# Changing a minibinder against a ChsH2 OB-fold protein

The target was the ChsH2 C-terminal OB-fold domain-containing protein from a Chloroflexota bacterium.

Target sequence: MAYDKPLPSPDENTQPFFDGLREHKLLLQYFPSADHYQYPYSDRCYKDWSTDWEWRESSGNGEVYTWVRMHQLYHPSWKEEIPYTLAVVQLDEGPRMNTNLVNVEVDDIRVGMRVKVVFEDVTDEHTLPKFEPV

Starting binder sequence: SRRAIARLRGTNIVLVAERDGEQNVARFYDVDPEGNPTLVLEVRFPPAEGENLDNDDDVKALPIQAAEALEDFPGAPQVDPADLDIVVDDGN

Co-folded model of the target and the binder:
Amino acid sequence: MAYDKPLPSPDENTQPFFDGLREHKLLLQYFPSADHYQYPYSDRCYKDWSTDWEWRESSGNGEVYTWVRMHQLYHPSWKEEIPYTLAVVQLDEGPRMNTNLVNVEVDDIRVGMRVKVVFEDVTDEHTLPKFEPV
Amino acid sequence: SRRAIARLRGTNIVLVAERDGEQNVARFYDVDPEGNPTLVLEVRFPPAEGENLDNDDDVKALPIQAAEALEDFPGAPQVDPADLDIVVDDGN
Repeated sequence: MAYDKPLPSPDENTQPFFDGLREHKLLLQYFPSADHYQYPYSDRCYKDWSTDWEWRESSGNGEVYTWVRMHQLYHPSWKEEIPYTLAVVQLDEGPRMNTNLVNVEVDDIRVGMRVKVVFEDVTDEHTLPKFEPV
Repeated sequence: SRRAIARLRGTNIVLVAERDGEQNVARFYDVDPEGNPTLVLEVRFPPAEGENLDNDDDVKALPIQAAEALEDFPGAPQVDPADLDIVVDDGN
């Protein structure tokens, strides 16, 4: 089945993140001067404005921070999936990430629920991070 | 139980925000000209630190916090908190 939802458009700075996803790794920027993991990409650390950083693999563990249930269609690719759920996960490393929850019934979703990353290969060239209950 | 009811000025949107267990929920309704509500969105978010819903200000903060939570979801309708007319409802 062809994937019909919007896909990311990486640039030279973010390409390593998406290459990591294809290898089933969730990469975060890490700024050692602030001991700070960061997502999404920025040239500078939000905490101390430093520029010395490296890619590090996230544990992929976190918890549901907020979630919304959409009862009305706001994007055509979701029309056969309403109502549908979007979530923000707070990774244990600190960053927050927009995602979908999988392998969970909507009535079981809770703020604070422990989750871990799973990788969904949606095309030959694209892999998306999603999260499921631990 | 105590909840906030808010209207988004210039629209037909009404939201109801309240505690649901260990999380807060805001439900958004599109109200037609005959007064019939249709649920269009719900957002669930953590209680604020020190939140006390016996305090009217903390109840009135719920719709504002819901609007702020929606900023994390660019594909969802966006709500400017300054456009909310908020009242406390003690329930029936």

All structures and binding changes described here came from a computational model of the interface, and none was measured.

## 1. Threonine at position 77

The first mutant changed P to T at position 77 of the binder. Compared with the starting design, it showed a predicted loss of affinity. P77 sat in a loop and packed against the target's Y74, whereas the T77 mutant could not be placed on the target with confidence. Proline restricts the backbone and offers a nonpolar ring to an aromatic neighbor, and threonine may have given up both advantages. P77 was kept.

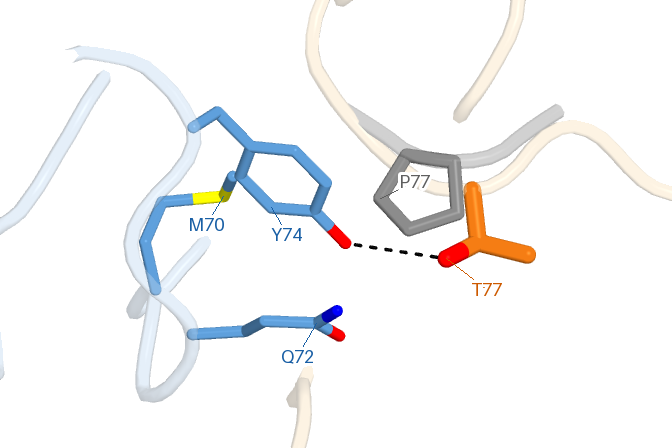
P to T at binder position 77 near target M70, Q72 and Y74, with the old side chain in gray, the new one in orange and target residues in blue. Dashes in these pictures mark polar contacts in a single prediction; only those that persist from model to model count as bonds in the text.

## 2. Leucine at position 43

The next change was V to L at position 43, in the binder's fourth strand. The predicted change in binding was essentially nil. Both side chains packed on the target's V68, so the extra carbon found no new partner. Elsewhere, binder V40 gained contact with target Y74, while binder E42 lost its salt bridge to target R69. The site appeared to accept either aliphatic residue, and V43 stayed.

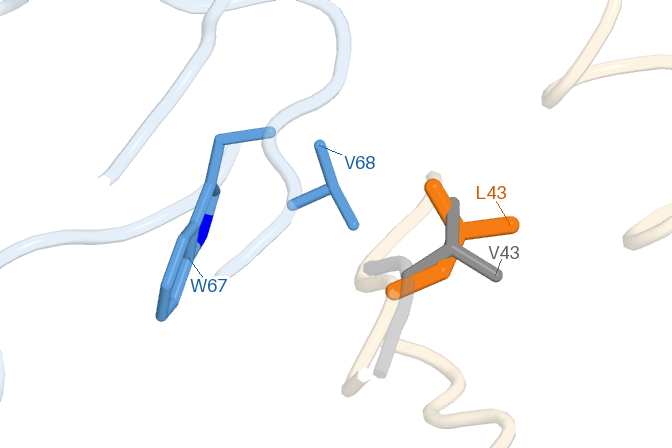
V to L at binder position 43, beside target W67 and V68.

## 3. Tyrosine at 43 and histidine at 73

This mutant combined V to Y at position 43 with F to H at position 73. Its predicted affinity trailed far behind that of the starting design, and no reliable bound arrangement emerged. The binder's F73 had reached from a loop into a largely hydrophobic patch formed by target T66, W67, V68, L86, A87 and V88. Histidine is smaller and more polar, and tyrosine may have crowded the place where V43 met target V68. Either could have been responsible, and neither was kept.

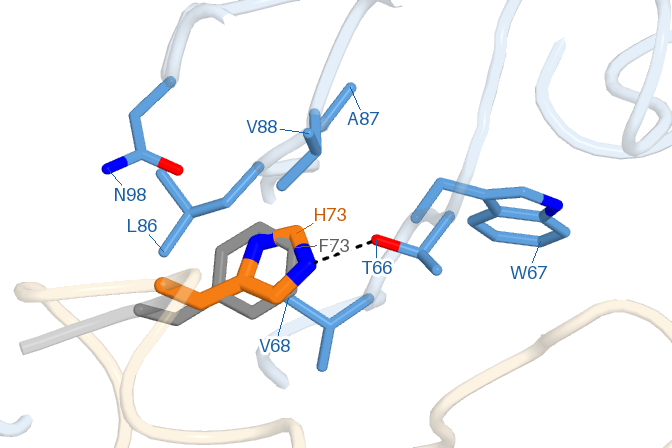
F to H at binder position 73, among target T66, W67, V68, L86, A87 and V88.

## 4. Leucine at position 77

The binder carrying P to L at position 77 showed a large predicted loss of affinity relative to the starting design. Proline's contact with target Y74 gave way to an uncertain placement of the whole binder. Since nonpolar leucine and polar threonine both fell short, hydrophobicity alone was evidently not enough. Proline's compact shape or its hold on the loop probably mattered, and it was retained.

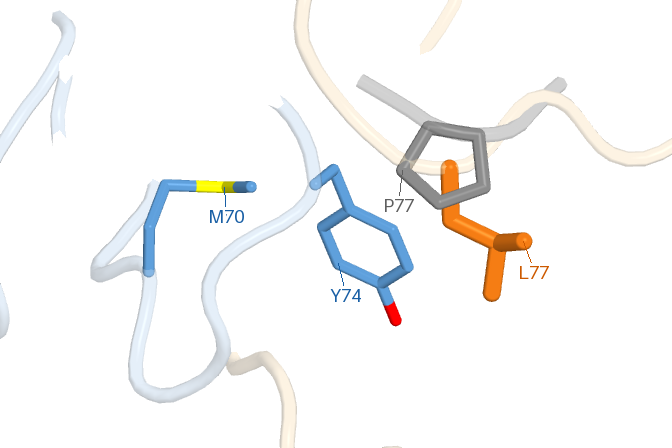
P to L at binder position 77, near target M70 and Y74.

## 5. Serine at 42 and arginine at 69

For E to S at position 42 together with A to R at position 69, the predicted change in binding was a large decrease. The model settled on no convincing complex. Binder E42 had paired its backbone with target R69, packed and formed a salt bridge with that residue, and hydrogen-bonded to target H71. Serine is uncharged and probably too short to do all this. Binder A69, in the first helix, had only grazed target T66, and a long arginine might not have fitted there. The two effects could not be separated, and both changes were dropped.

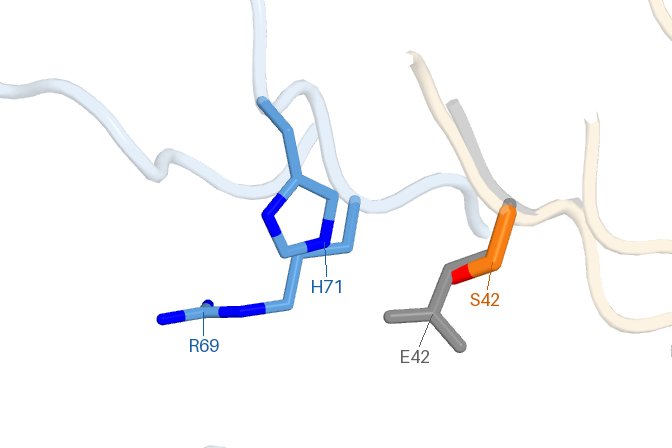
E to S at binder position 42, facing target R69 and H71.

## 6. Phenylalanine at position 44

The predicted affinity conferred by R to F at position 44 far exceeded that of the starting design. Like the arginine, F44 lay in the fourth strand, made a backbone hydrogen bond with target W67 and packed against it. The only new contact was between binder Q23 and target R110.

Since position 44 kept the same partner, the gain probably reflected a better match to it. A flat, rigid phenyl ring can cover a tryptophan without burying a charge or immobilizing a flexible chain. Removing a positive charge near target R69 may also have helped. This mutant became the best design so far.

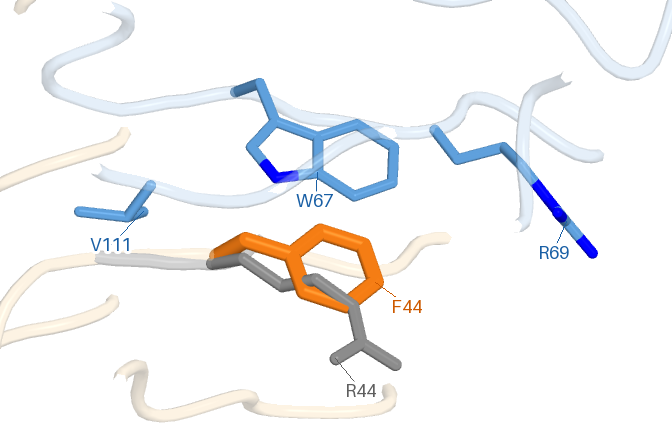
R to F at binder position 44, with target W67, R69 and V111.

## 7. Isoleucine at 40 and glutamate at 87

The next mutant added V to I at position 40 and V to E at position 87. Against the best design so far, it showed a gain in predicted affinity. I40 did what valine had done in the fourth strand, pairing its backbone with target H71 and packing on target Q72. Position 87, in the binder's fifth strand, made no lasting contact with the target as either residue.

Isoleucine keeps the branched shape that suits a strand while adding nonpolar surface, but the contacts did not explain the gain or show which change produced it. Both were carried forward with F44 as the best design so far.

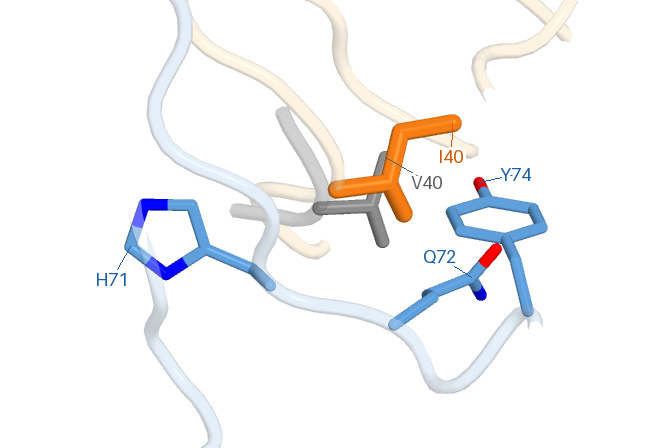
V to I at binder position 40, alongside target H71, Q72 and Y74.

## 8. Tyrosine at position 41

With L to Y at position 41, predicted binding stayed about level with the best design so far. L41 had only brushed the target's strand and adjoining loop, from V68 to H71. The larger Y41 packed on target M70, and binder I40 gained a backbone hydrogen bond with target Q72. There was apparently room for a ring, but the added contacts brought no clear benefit, so L41 remained.

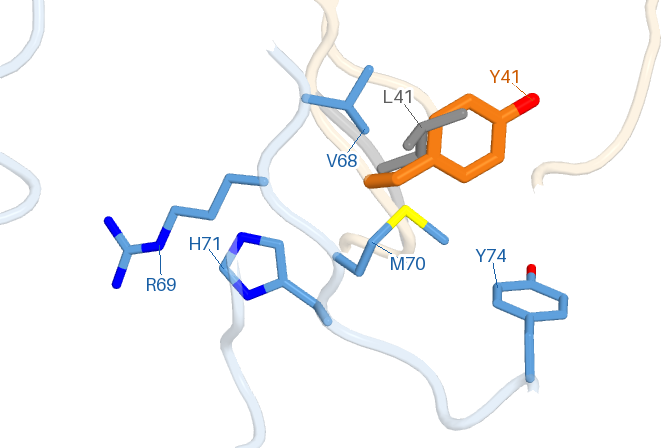
L to Y at binder position 41, near target V68, R69, M70 and H71.

## 9. Phenylalanine at 23 and tryptophan at 45

The modelled affinity conferred by Q to F at position 23 and F to W at position 45 fell far short of that of the best design so far. From the binder's third strand, Q23 had hydrogen-bonded to target W67 and the backbone of target V111, and had packed on R110 and V111. F23 could only pack on W67.

Binder F45 had lightly touched target Y65, T66 and V111, and W45 merely skimmed T66. Binder F44 gained packing on target R69. The loss of glutamine's hydrogen bonds was a plausible cause of the decline, though tryptophan's bulk could have contributed. Neither change was kept.

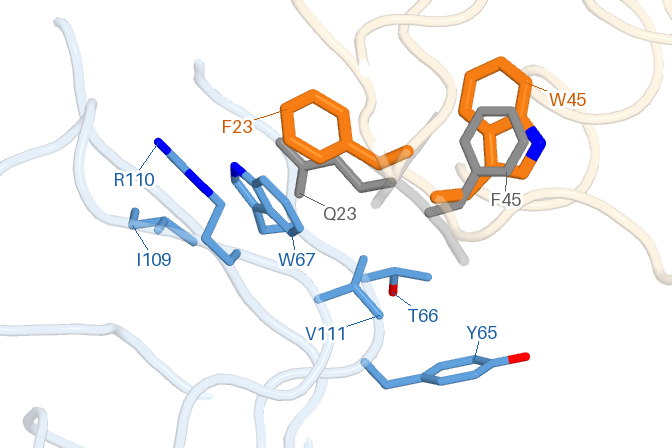
Q to F at binder position 23 and F to W at position 45, with target Y65, T66, W67, R110 and V111.

## 10. Histidine at 23 and methionine at 44

The binder carrying Q to H at position 23 and F to M at position 44 showed a large loss of predicted affinity against the best design so far. Its position on the target was left unresolved. Both original residues had contacted target W67. Histidine can form hydrogen bonds, but with a different reach and geometry from glutamine, while methionine is nonpolar but lacks a flat ring. Either mismatch might have mattered, and the pair was discarded.

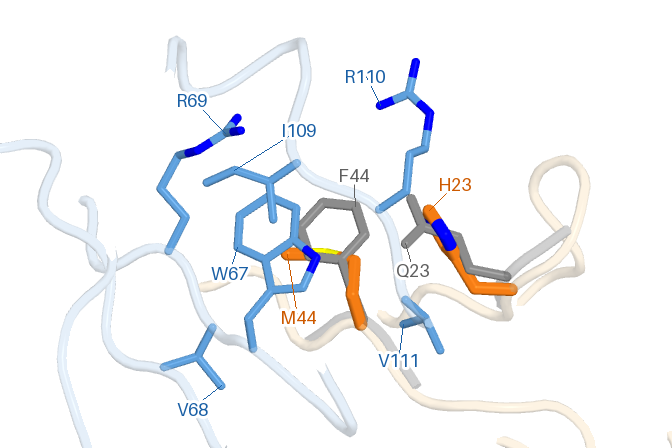
Q to H at binder position 23 and F to M at position 44, around target W67, R69, R110 and V111.

## 11. Glutamine at 72 and isoleucine at 73

For D to Q at position 72 with F to I at position 73, the computed change in binding was a decrease. In the binder's first helix, Q72 kept the backbone hydrogen bond that D72 had made to target N98 and added a hydrogen bond to target R96. I73 still packed on most of the hydrophobic patch but no longer reached target A87.

Elsewhere, binder F44 gained a backbone hydrogen bond to target T66 and binder P77 packed on target M70, while binder Q23 lost its bond to target W67. Poorer filling of the patch may have outweighed the new contacts, although removing the charge at 72 could also have played a part. D72 and F73 stayed.

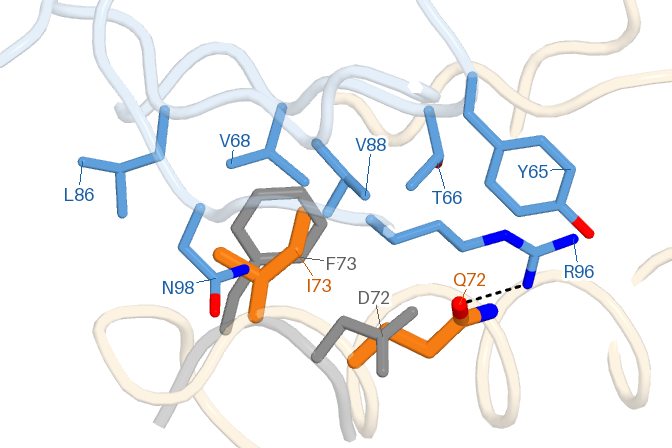
D to Q at binder position 72 and F to I at position 73, with target T66, V68, L86, V88, R96 and N98.

## 12. Valine at 23 and 45

The affinity predicted for Q to V at position 23 with F to V at position 45 lay far below that of the best design so far. V23 packed on target W67 and V111 but lacked glutamine's hydrogen bonds and its contact with target R110. V45 packed on target T66, and binder E42 recovered a salt bridge to target R69 that was absent from the best design so far.

As in mutant 9, a nonpolar residue at 23 accompanied a large decline, which suggested a need for the amide. Position 45 had changed in both mutants, however, so the case remained open. Neither valine was adopted.

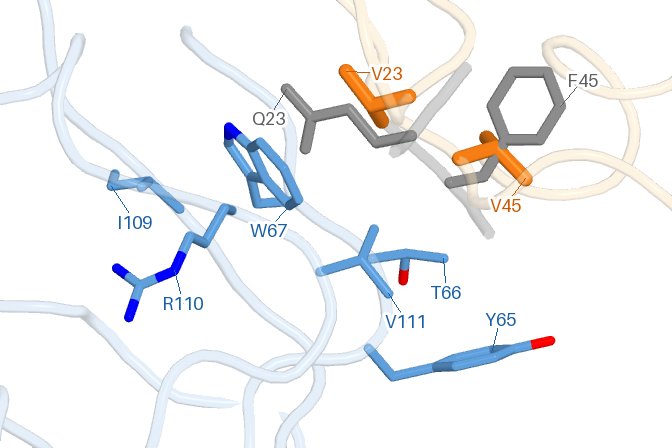
Q to V at binder position 23 and F to V at position 45, with target Y65, T66, W67, R110 and V111.

## 13. Leucine at 44 and isoleucine at 73

Relative to the best design so far, the binder carrying F to L at position 44 and F to I at position 73 showed a large predicted loss of affinity. No trustworthy complex was obtained. The changes removed both the ring lying on target W67 and the ring in the patch around target V68 and L86. I73 had still allowed a defined interface in mutant 11, which hinted that L44 added to the damage, although those mutants also differed at 72. Both phenylalanines were retained.

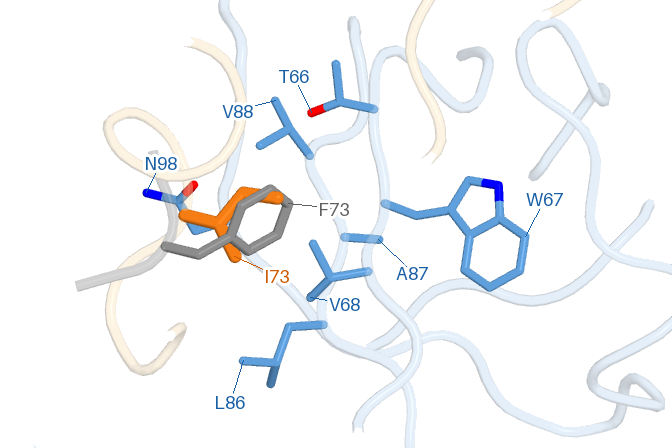
F to I at binder position 73, facing target T66, W67, V68, L86, A87 and V88.

## 14. Asparagine at 40 and valine at 73

The predicted effect on binding of I to N at position 40 with F to V at position 73 was a steep decrease. N40 kept the backbone bond to target H71 but stopped packing on target Q72. V73 reached only V68 and L86 of the target's patch.

Binder Q23 lost its bond to target W67, D72 its bond to target N98, and A76 its packing on target M70. New contacts from binder E42 to target R69 and binder P74 to target N98 did not compensate. Valine probably left the patch underfilled, and asparagine may have suited the strand less well than isoleucine. Both changes were rejected.

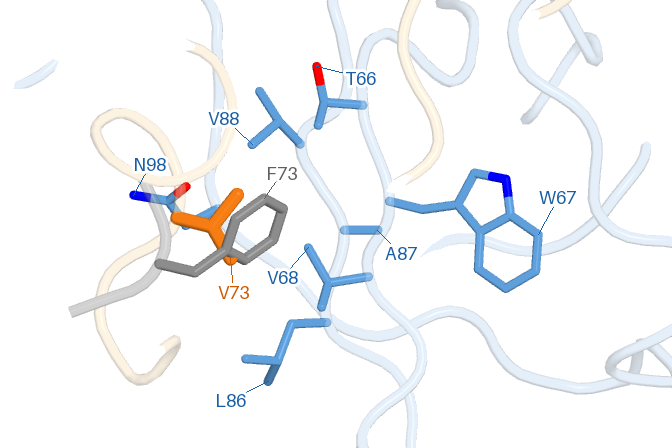
F to V at binder position 73, with target T66, W67, V68, L86, A87 and V88.

## 15. Glutamate at position 45

The predicted affinity conferred by F to E at position 45 trailed that of the best design so far. Where phenylalanine had made only glancing contacts, E45 packed on target T66. Binder E42 regained its salt bridge to target R69, but binder Q23 lost its hydrogen bond to target W67. This single change showed that position 45 mattered despite its slight contact with the target, perhaps because F45 supported the binder's own structure. F45 was kept.

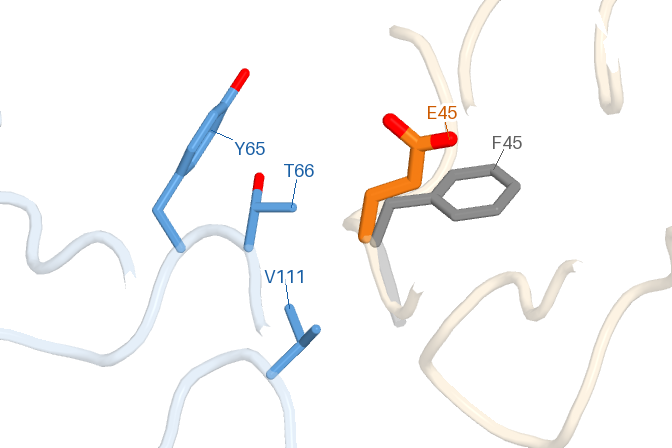
F to E at binder position 45, near target Y65, T66 and V111.

## 16. Glutamine at 42 and tyrosine at 45

Compared with the best design so far, the binder carrying E to Q at position 42 and F to Y at position 45 showed a loss of predicted affinity. Q42 kept the backbone pairing and packing with target R69 and the hydrogen bond to target H71, losing only its packing on H71. Y45 skimmed target Y65, T66 and V111 just as phenylalanine had. These small differences did not settle the cause, which could have been the missing negative charge near R69 or the added hydroxyl at 45. Neither change was carried forward.

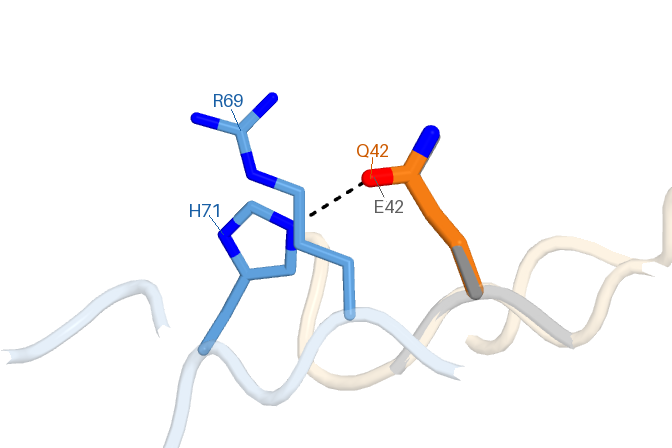
E to Q at binder position 42, beside target R69 and H71.

## What the predictions favored

The best design overall was mutant 7, which carried V to I at position 40, R to F at position 44 and V to E at position 87. Its interface was modelled with confidence, and its predicted affinity far exceeded that of the starting design.

Final binder sequence: SRRAIARLRGTNIVLVAERDGEQNVARFYDVDPEGNPTLILEVFFPPAEGENLDNDDDVKALPIQAAEALEDFPGAPQVDPADLDIEVDDGN

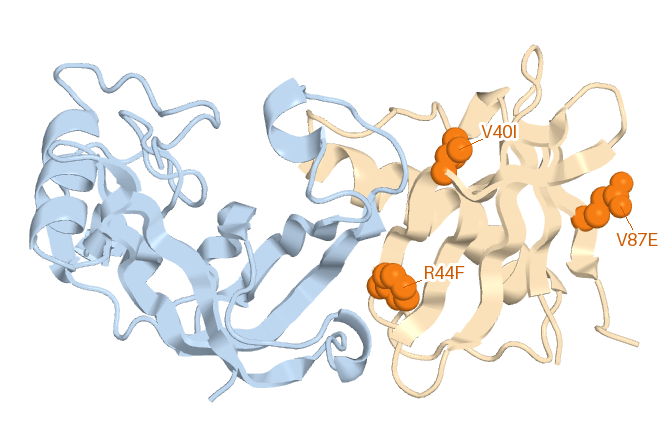
The whole final complex, with the target in pale blue, the binder in pale orange and the side chains that differ from the start as orange spheres.

The predictions favored a binder strand whose backbone paired with the target's W67, R69 and H71 through positions 44, 42 and 40. Phenylalanine at 44, against target W67, gave the only gain traceable to a single change. Isoleucine at 40 was favored in combination with glutamate at 87. Glutamate remained the choice at 42, although its salt bridge came and went without tracking the outcomes. Position 43 accepted valine or leucine, and position 41 leucine or tyrosine.

Around that strand, the predictions favored a large nonpolar ring at 73 to fill the patch around target V68, L86 and V88, and a glutamine at 23 to hydrogen-bond with target W67 and the V111 backbone. Both preferences rested on mutants with paired changes. Single changes supported keeping proline at 77, against target Y74, and phenylalanine at 45. The changes to avoid, on these predictions, were smaller or more polar residues at 73, loss of the ring at 44 or the amide at 23, a charge at 45, and replacement of P77.